# A nanobody against a PTS EIIA domain

A glutamate on one of the target's helices faces the nanobody, with a hydrophobic patch on one side and a loop on the other. The target is a PTS EIIA type-2 domain-containing protein from Trichococcus flocculiformis, or possibly one domain of it.

Target sequence: MDTEVPVIKIDRLVSPDDLAQKIYAVEKDQYNIKYLTNENISYHLVNLKGQMGYFDYVEEIMSYLSRRYRLSEDILDRFVEKEERHTMIYENKVAFPHLTDPNINKLVFVLGNITMANRNDAFSLMLFLVTPEQISEQQERILMQVYDFVFKVINDTSLIDDLKKVDDVQGLIEMLEKRGTK

Starting nanobody: QVQLVESGGGLVQAGGSLRLSCAASRRISDHFAVAWFRQAPGKEREFVAKIIWDLGVTTYGDSVKGRFTISRDNAEYLVYLQMDSLKPEDTAVYYCAANVNIRFGRGPEDFDYWGQGTQVTVSS

Every structure here is modelled, and every verdict on binding is a prediction from the modelled interface, not a measurement. Numbering runs sequentially along each chain, without an antibody scheme.

That glutamate is target Glu140, which initially forms salt bridges with the binder's Lys50 and Arg106. Binder Leu55, Ile102 and Phe104 cover the patch around target Tyr147. All mutations are in the binder, and each design is compared with the parent sequence, the best one so far.

## CDR2 and the target loop

Could you tell me whether threonine 58 to serine, with arginine 106 to asparagine, improves predicted affinity? No, it drops. Ser58 keeps threonine's hydrogen bonds to the backbone of target Glu133 and Ile135. In CDR3, however, neutral Asn106 loses the salt bridges to target Glu137 and Glu140, probably the greater cost. The parent sequence stays.

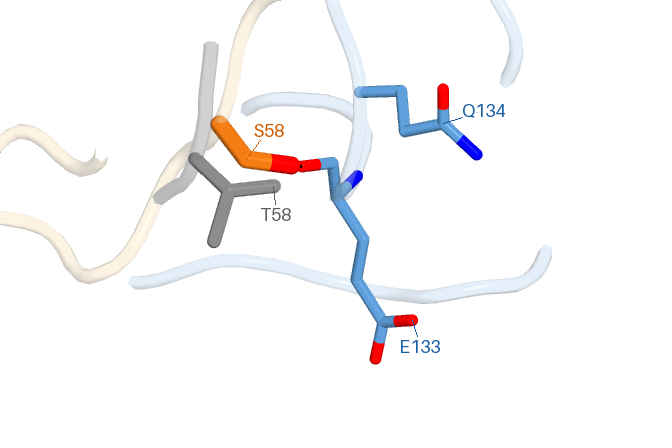
Threonine 58 to serine beside target Glu133 and Gln134, with the old side chain gray, the new one orange and target residues blue. In every panel, a dashed line is a polar contact in that particular model; the discussion ignores those that don't recur across predictions.

Could valine 57 to tyrosine, with threonine 58 to asparagine, weaken the modelled interaction? Yes, it likely weakens it greatly, and both are dropped. Val57 rests against target Ile135 in the parent, next to the backbone pairing at 58. A bulky ring might disturb that pairing, but the variant cannot be placed reliably enough to tell.

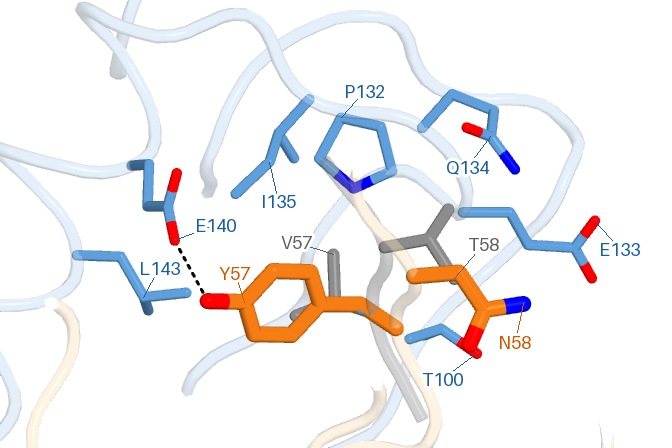
Valine 57 to tyrosine and threonine 58 to asparagine, with target Glu133, Gln134 and Ile135.

Is the combination of aspartate 30 to arginine, leucine 55 to tyrosine and glycine 56 to asparagine expected to enhance or reduce affinity? It is expected to reduce it sharply, so the parent stands. Asp30, in CDR1, and Gly56 only graze the target, whereas Leu55 nestles among target His98, Leu99, Thr131, Leu143 and Tyr147. That pocket may reject a polar hydroxyl, though no dependable model of the complex emerges to separate the mutations.

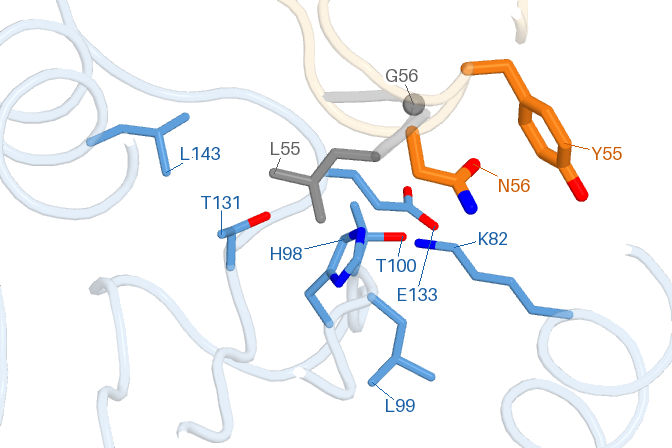
Leucine 55 to tyrosine and glycine 56 to asparagine, laid onto the parent's pose near target His98, Leu99, Thr100 and Leu143.

## The side chains around the CDR2 backbone pairing

Is predicted binding preserved, improved or reduced following isoleucine 52 to tyrosine and threonine 58 to leucine? It is improved, and this becomes the parent sequence. Ile52 hardly reaches target Leu143, but the longer Tyr52 lies against target Glu140 and hydrogen-bonds to it, a plausible source of the gain. Leu58 gives up threonine's side-chain hydrogen bond while keeping the backbone pairing. Binder Ile102 also picks up target Phe151.

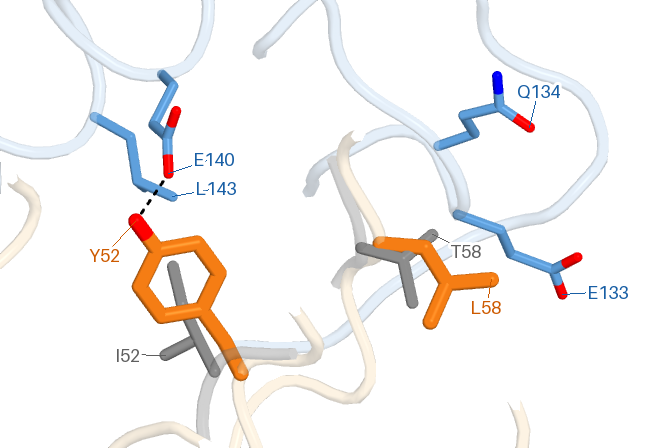
Isoleucine 52 to tyrosine and threonine 58 to leucine, with target Glu133, Gln134, Glu140 and Leu143.

Is it true that leucine 58 to valine, with isoleucine 102 to valine, would leave predicted binding unaffected? No, it would drop, and neither is kept. Val58 holds the backbone pairing and adds contact with target Gln134. Val102, one carbon shorter than isoleucine, loses steady contact with target Tyr147 and Phe151, which suggests that reach matters on this aromatic surface.

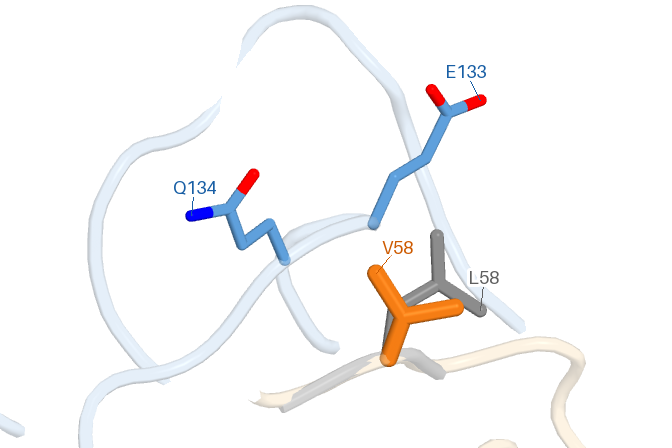
Leucine 58 to valine beside target Glu133 and Gln134.

Does aspartate 54 to glutamate, with leucine 58 to threonine, improve predicted affinity? Yes, it improves, and both pass into the parent sequence. Glu54 retains the salt bridge to target Lys82 and the hydrogen bond to target His98, and its longer chain now also lies against that histidine. Thr58 restores its hydrogen bond to the backbone of target Glu133. Either could contribute.

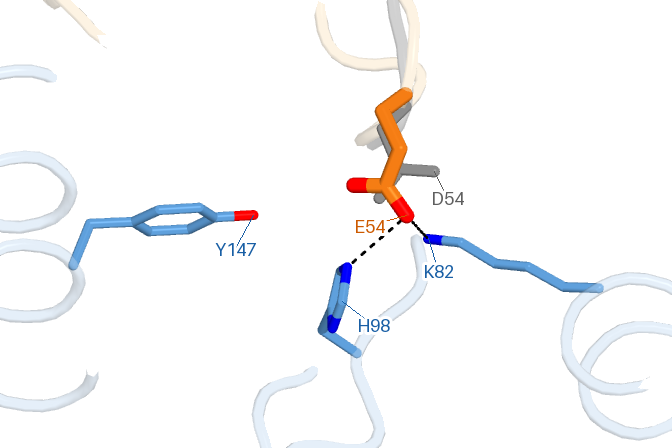
Aspartate 54 to glutamate, with target Lys82, His98 and Tyr147.

## The hydrophobic patch and its margins

Could leucine 55 to phenylalanine, with phenylalanine 104 to aspartate, weaken the modelled interaction? Yes, it likely does, so the parent is retained. Phe55 keeps leucine's partners and reaches target Phe96. Asp104 abandons target Leu143 and Tyr147, and sits instead against Glu140, Arg141 and Met144. Trading a hydrophobic ring for a negative charge near a glutamate is the likelier problem.

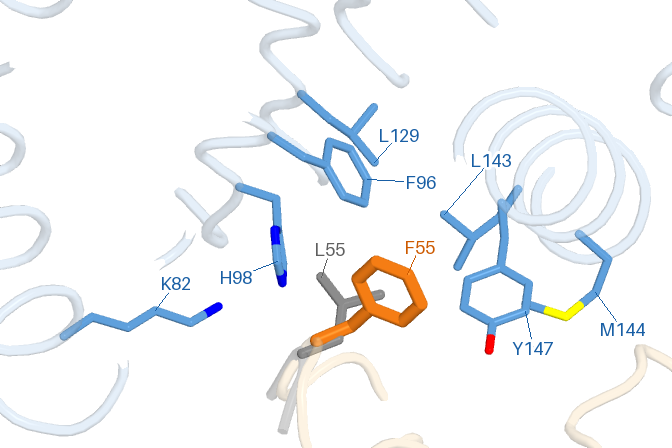
Leucine 55 to phenylalanine among target Phe96, His98, Leu143 and Tyr147.

Are histidine 31 to phenylalanine, tryptophan 53 to valine and threonine 58 to leucine together expected to enhance or reduce affinity? They are expected to enhance it, and all three join the parent sequence. Positions 31 and 53 make no lasting target contact before or after. Leu58 again keeps only the backbone pairing, while binder Val57 gains contact with target Thr131. These small shifts do not clearly explain the gain.

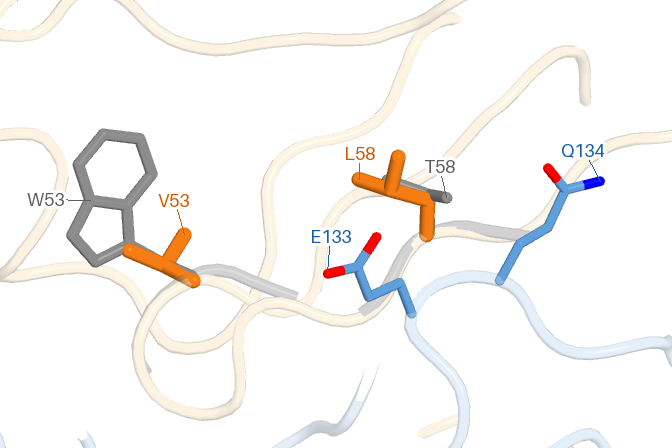
Threonine 58 to leucine and tryptophan 53 to valine, with target Glu133 and Gln134.

Is predicted binding preserved, improved or reduced following leucine 55 to glycine and arginine 106 to lysine? It is greatly reduced, and the design is discarded. Glycine has no side chain to fill the pocket by target Leu143 and Tyr147. Lysine keeps the charge but lacks arginine's broad tip for bridging target Glu137 and Glu140. Both explanations are tentative, since the binder's placement is uncertain.

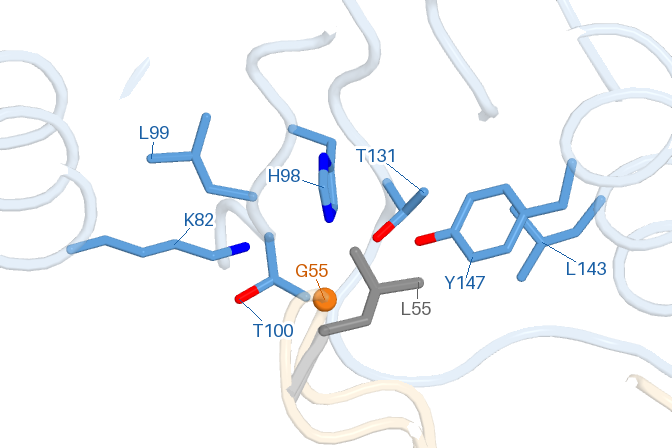
Leucine 55 to glycine, with target His98, Thr131, Leu143 and Tyr147.

## The polar contacts

Is it true that glutamate 54 to alanine, with threonine 59 to methionine, would leave predicted binding unaffected? No, it would fall steeply, so the parent stays. Ala54 keeps a backbone hydrogen bond to target Lys82 but loses the salt bridge and its hold on target His98. Met59 touches target Ile135 and Glu140 yet lacks threonine's hydrogen bond to the Ile135 backbone. The added packing apparently cannot replace these polar contacts.

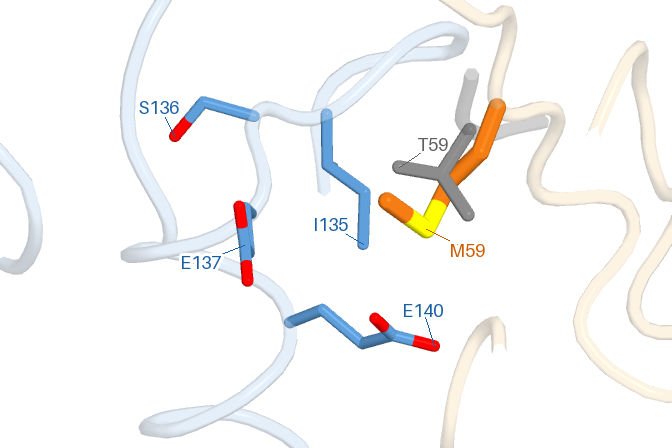
Threonine 59 to methionine, with target Ile135, Ser136, Glu137 and Glu140.

Would lysine 50 to tyrosine, with leucine 55 to asparagine, improve predicted affinity? No, it drops a long way, and neither is carried forward. Tyrosine cannot form lysine's salt bridge with target Glu140, and asparagine offers a polar amide to a largely hydrophobic pocket. Either might be responsible, as modelling finds no convincing arrangement.

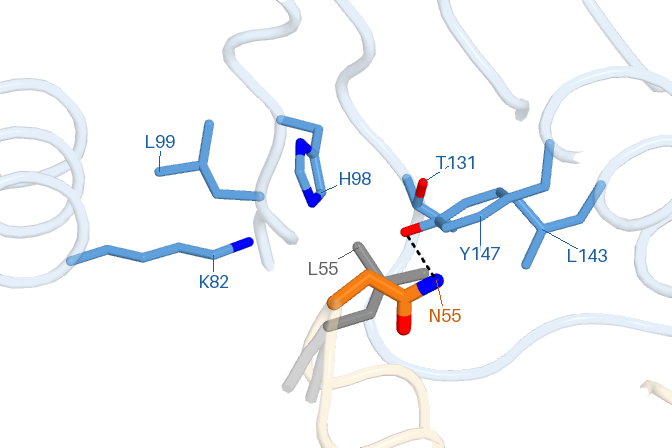
Leucine 55 to asparagine, with target His98, Thr131, Leu143 and Tyr147.

Could glycine 56 to tyrosine, with arginine 106 to serine, weaken the modelled interaction? Yes, it likely weakens it, leaving the parent in place. Despite its size, Tyr56 only brushes target Thr100 and Glu133, as glycine does. Ser106 forfeits the salt bridges to target Glu137 and Glu140, the probable cause, and binder Thr59 loses its hydrogen bond to target Ile135.

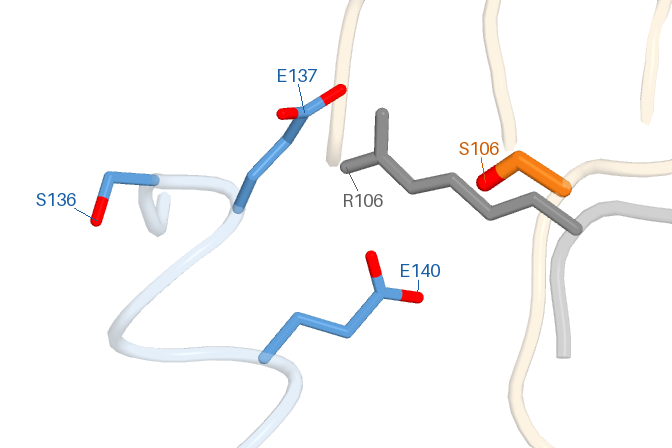
Arginine 106 to serine, with target Ser136, Glu137 and Glu140.

Is glutamate 54 to arginine, with valine 57 to asparagine, expected to enhance or reduce affinity? It is expected to reduce it, and both are set aside. Arg54 brings a like charge toward target Lys82 and loses the bonds to that lysine and His98. Asn57 gains hydrogen bonds to target Thr131 and the Pro132 backbone, but binder Leu55 loses much of its packing. The losses appear to outweigh the new bonds.

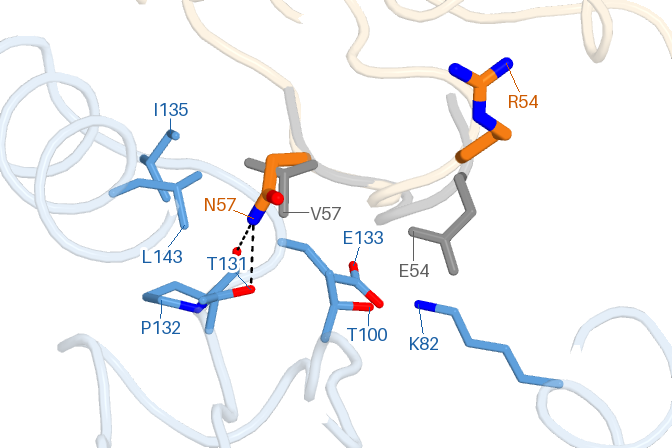
Glutamate 54 to arginine and valine 57 to asparagine, with target Lys82, Thr131, Pro132 and Ile135.

## The helical face

Is predicted binding preserved, improved or reduced following isoleucine 102 to tryptophan and arginine 106 to histidine? It is reduced, and the parent holds. Trp102 touches target Phe151 but loses Tyr147, so extra bulk buys no extra coverage. His106 hydrogen-bonds to target Glu140, but being shorter and mostly neutral, it replaces neither of arginine's salt bridges. Both may contribute.

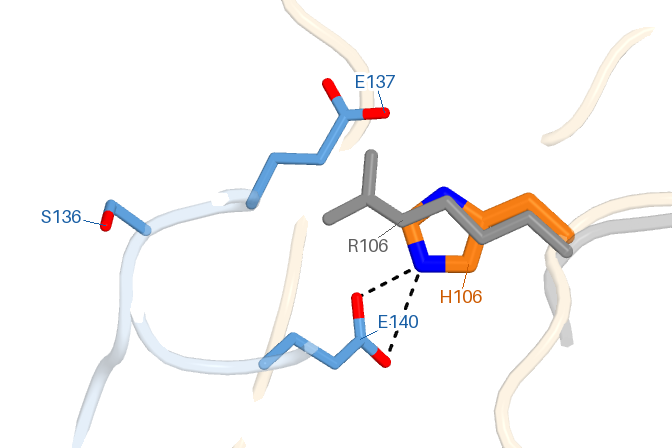
Arginine 106 to histidine, with target Ser136, Glu137 and Glu140.

Is it true that leucine 55 to methionine, with threonine 59 to serine, would leave predicted binding unaffected? Yes, essentially, and the parent is kept. Met55 still lies against target Leu143 and Tyr147, though it loses His98 and Thr131. Ser59 exchanges a hydrogen bond to the target's Ile135 backbone for one to Glu140. Each keeps its chemical character, which may explain the tolerance.

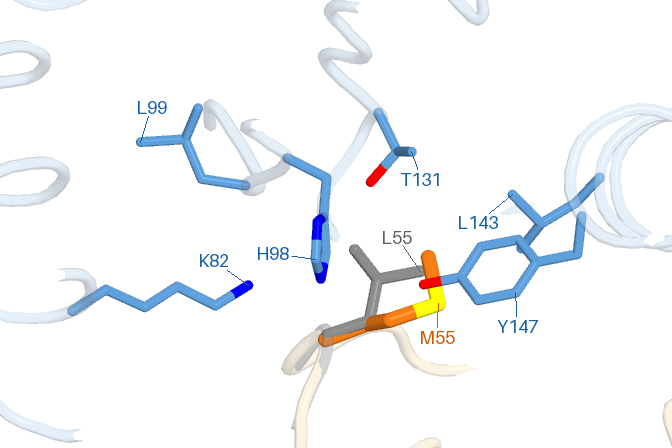
Leucine 55 to methionine, with target His98, Thr131, Leu143 and Tyr147.

## The whole interface

The best design carries histidine 31 to phenylalanine, isoleucine 52 to tyrosine, tryptophan 53 to valine, aspartate 54 to glutamate and threonine 58 to leucine. It is predicted to bind far better than the starting nanobody, and its interface is modelled with confidence.

Final sequence: QVQLVESGGGLVQAGGSLRLSCAASRRISDFFAVAWFRQAPGKEREFVAKIYVELGVLTYGDSVKGRFTISRDNAEYLVYLQMDSLKPEDTAVYYCAANVNIRFGRGPEDFDYWGQGTQVTVSS

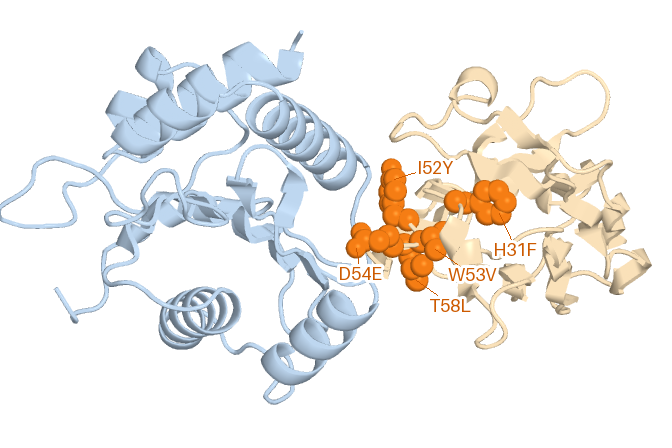
The final complex, with the target pale blue, the binder pale orange and side chains that differ from the start as orange spheres.

Because mutations always come in groups, individual preferences are inferences. The predictions favor surrounding target Glu140 with binder Lys50, Tyr52 and Arg106, with the arginine also reaching target Glu137. Opposite target Lys82 and His98, they favor an acid at 54, with glutamate in the best design.

On the hydrophobic patch, they favor leucine or perhaps methionine at 55, isoleucine at 102 and phenylalanine at 104. Along the target loop, they favor valine at 57, an intact backbone pairing at 58 with leucine or threonine, and a small hydroxyl side chain at 59.

The predictions argue against replacing Arg106 or Lys50, removing or reversing the charge at 54, putting glycine or a polar residue at 55, shortening or greatly enlarging 102, and placing an acid at 104.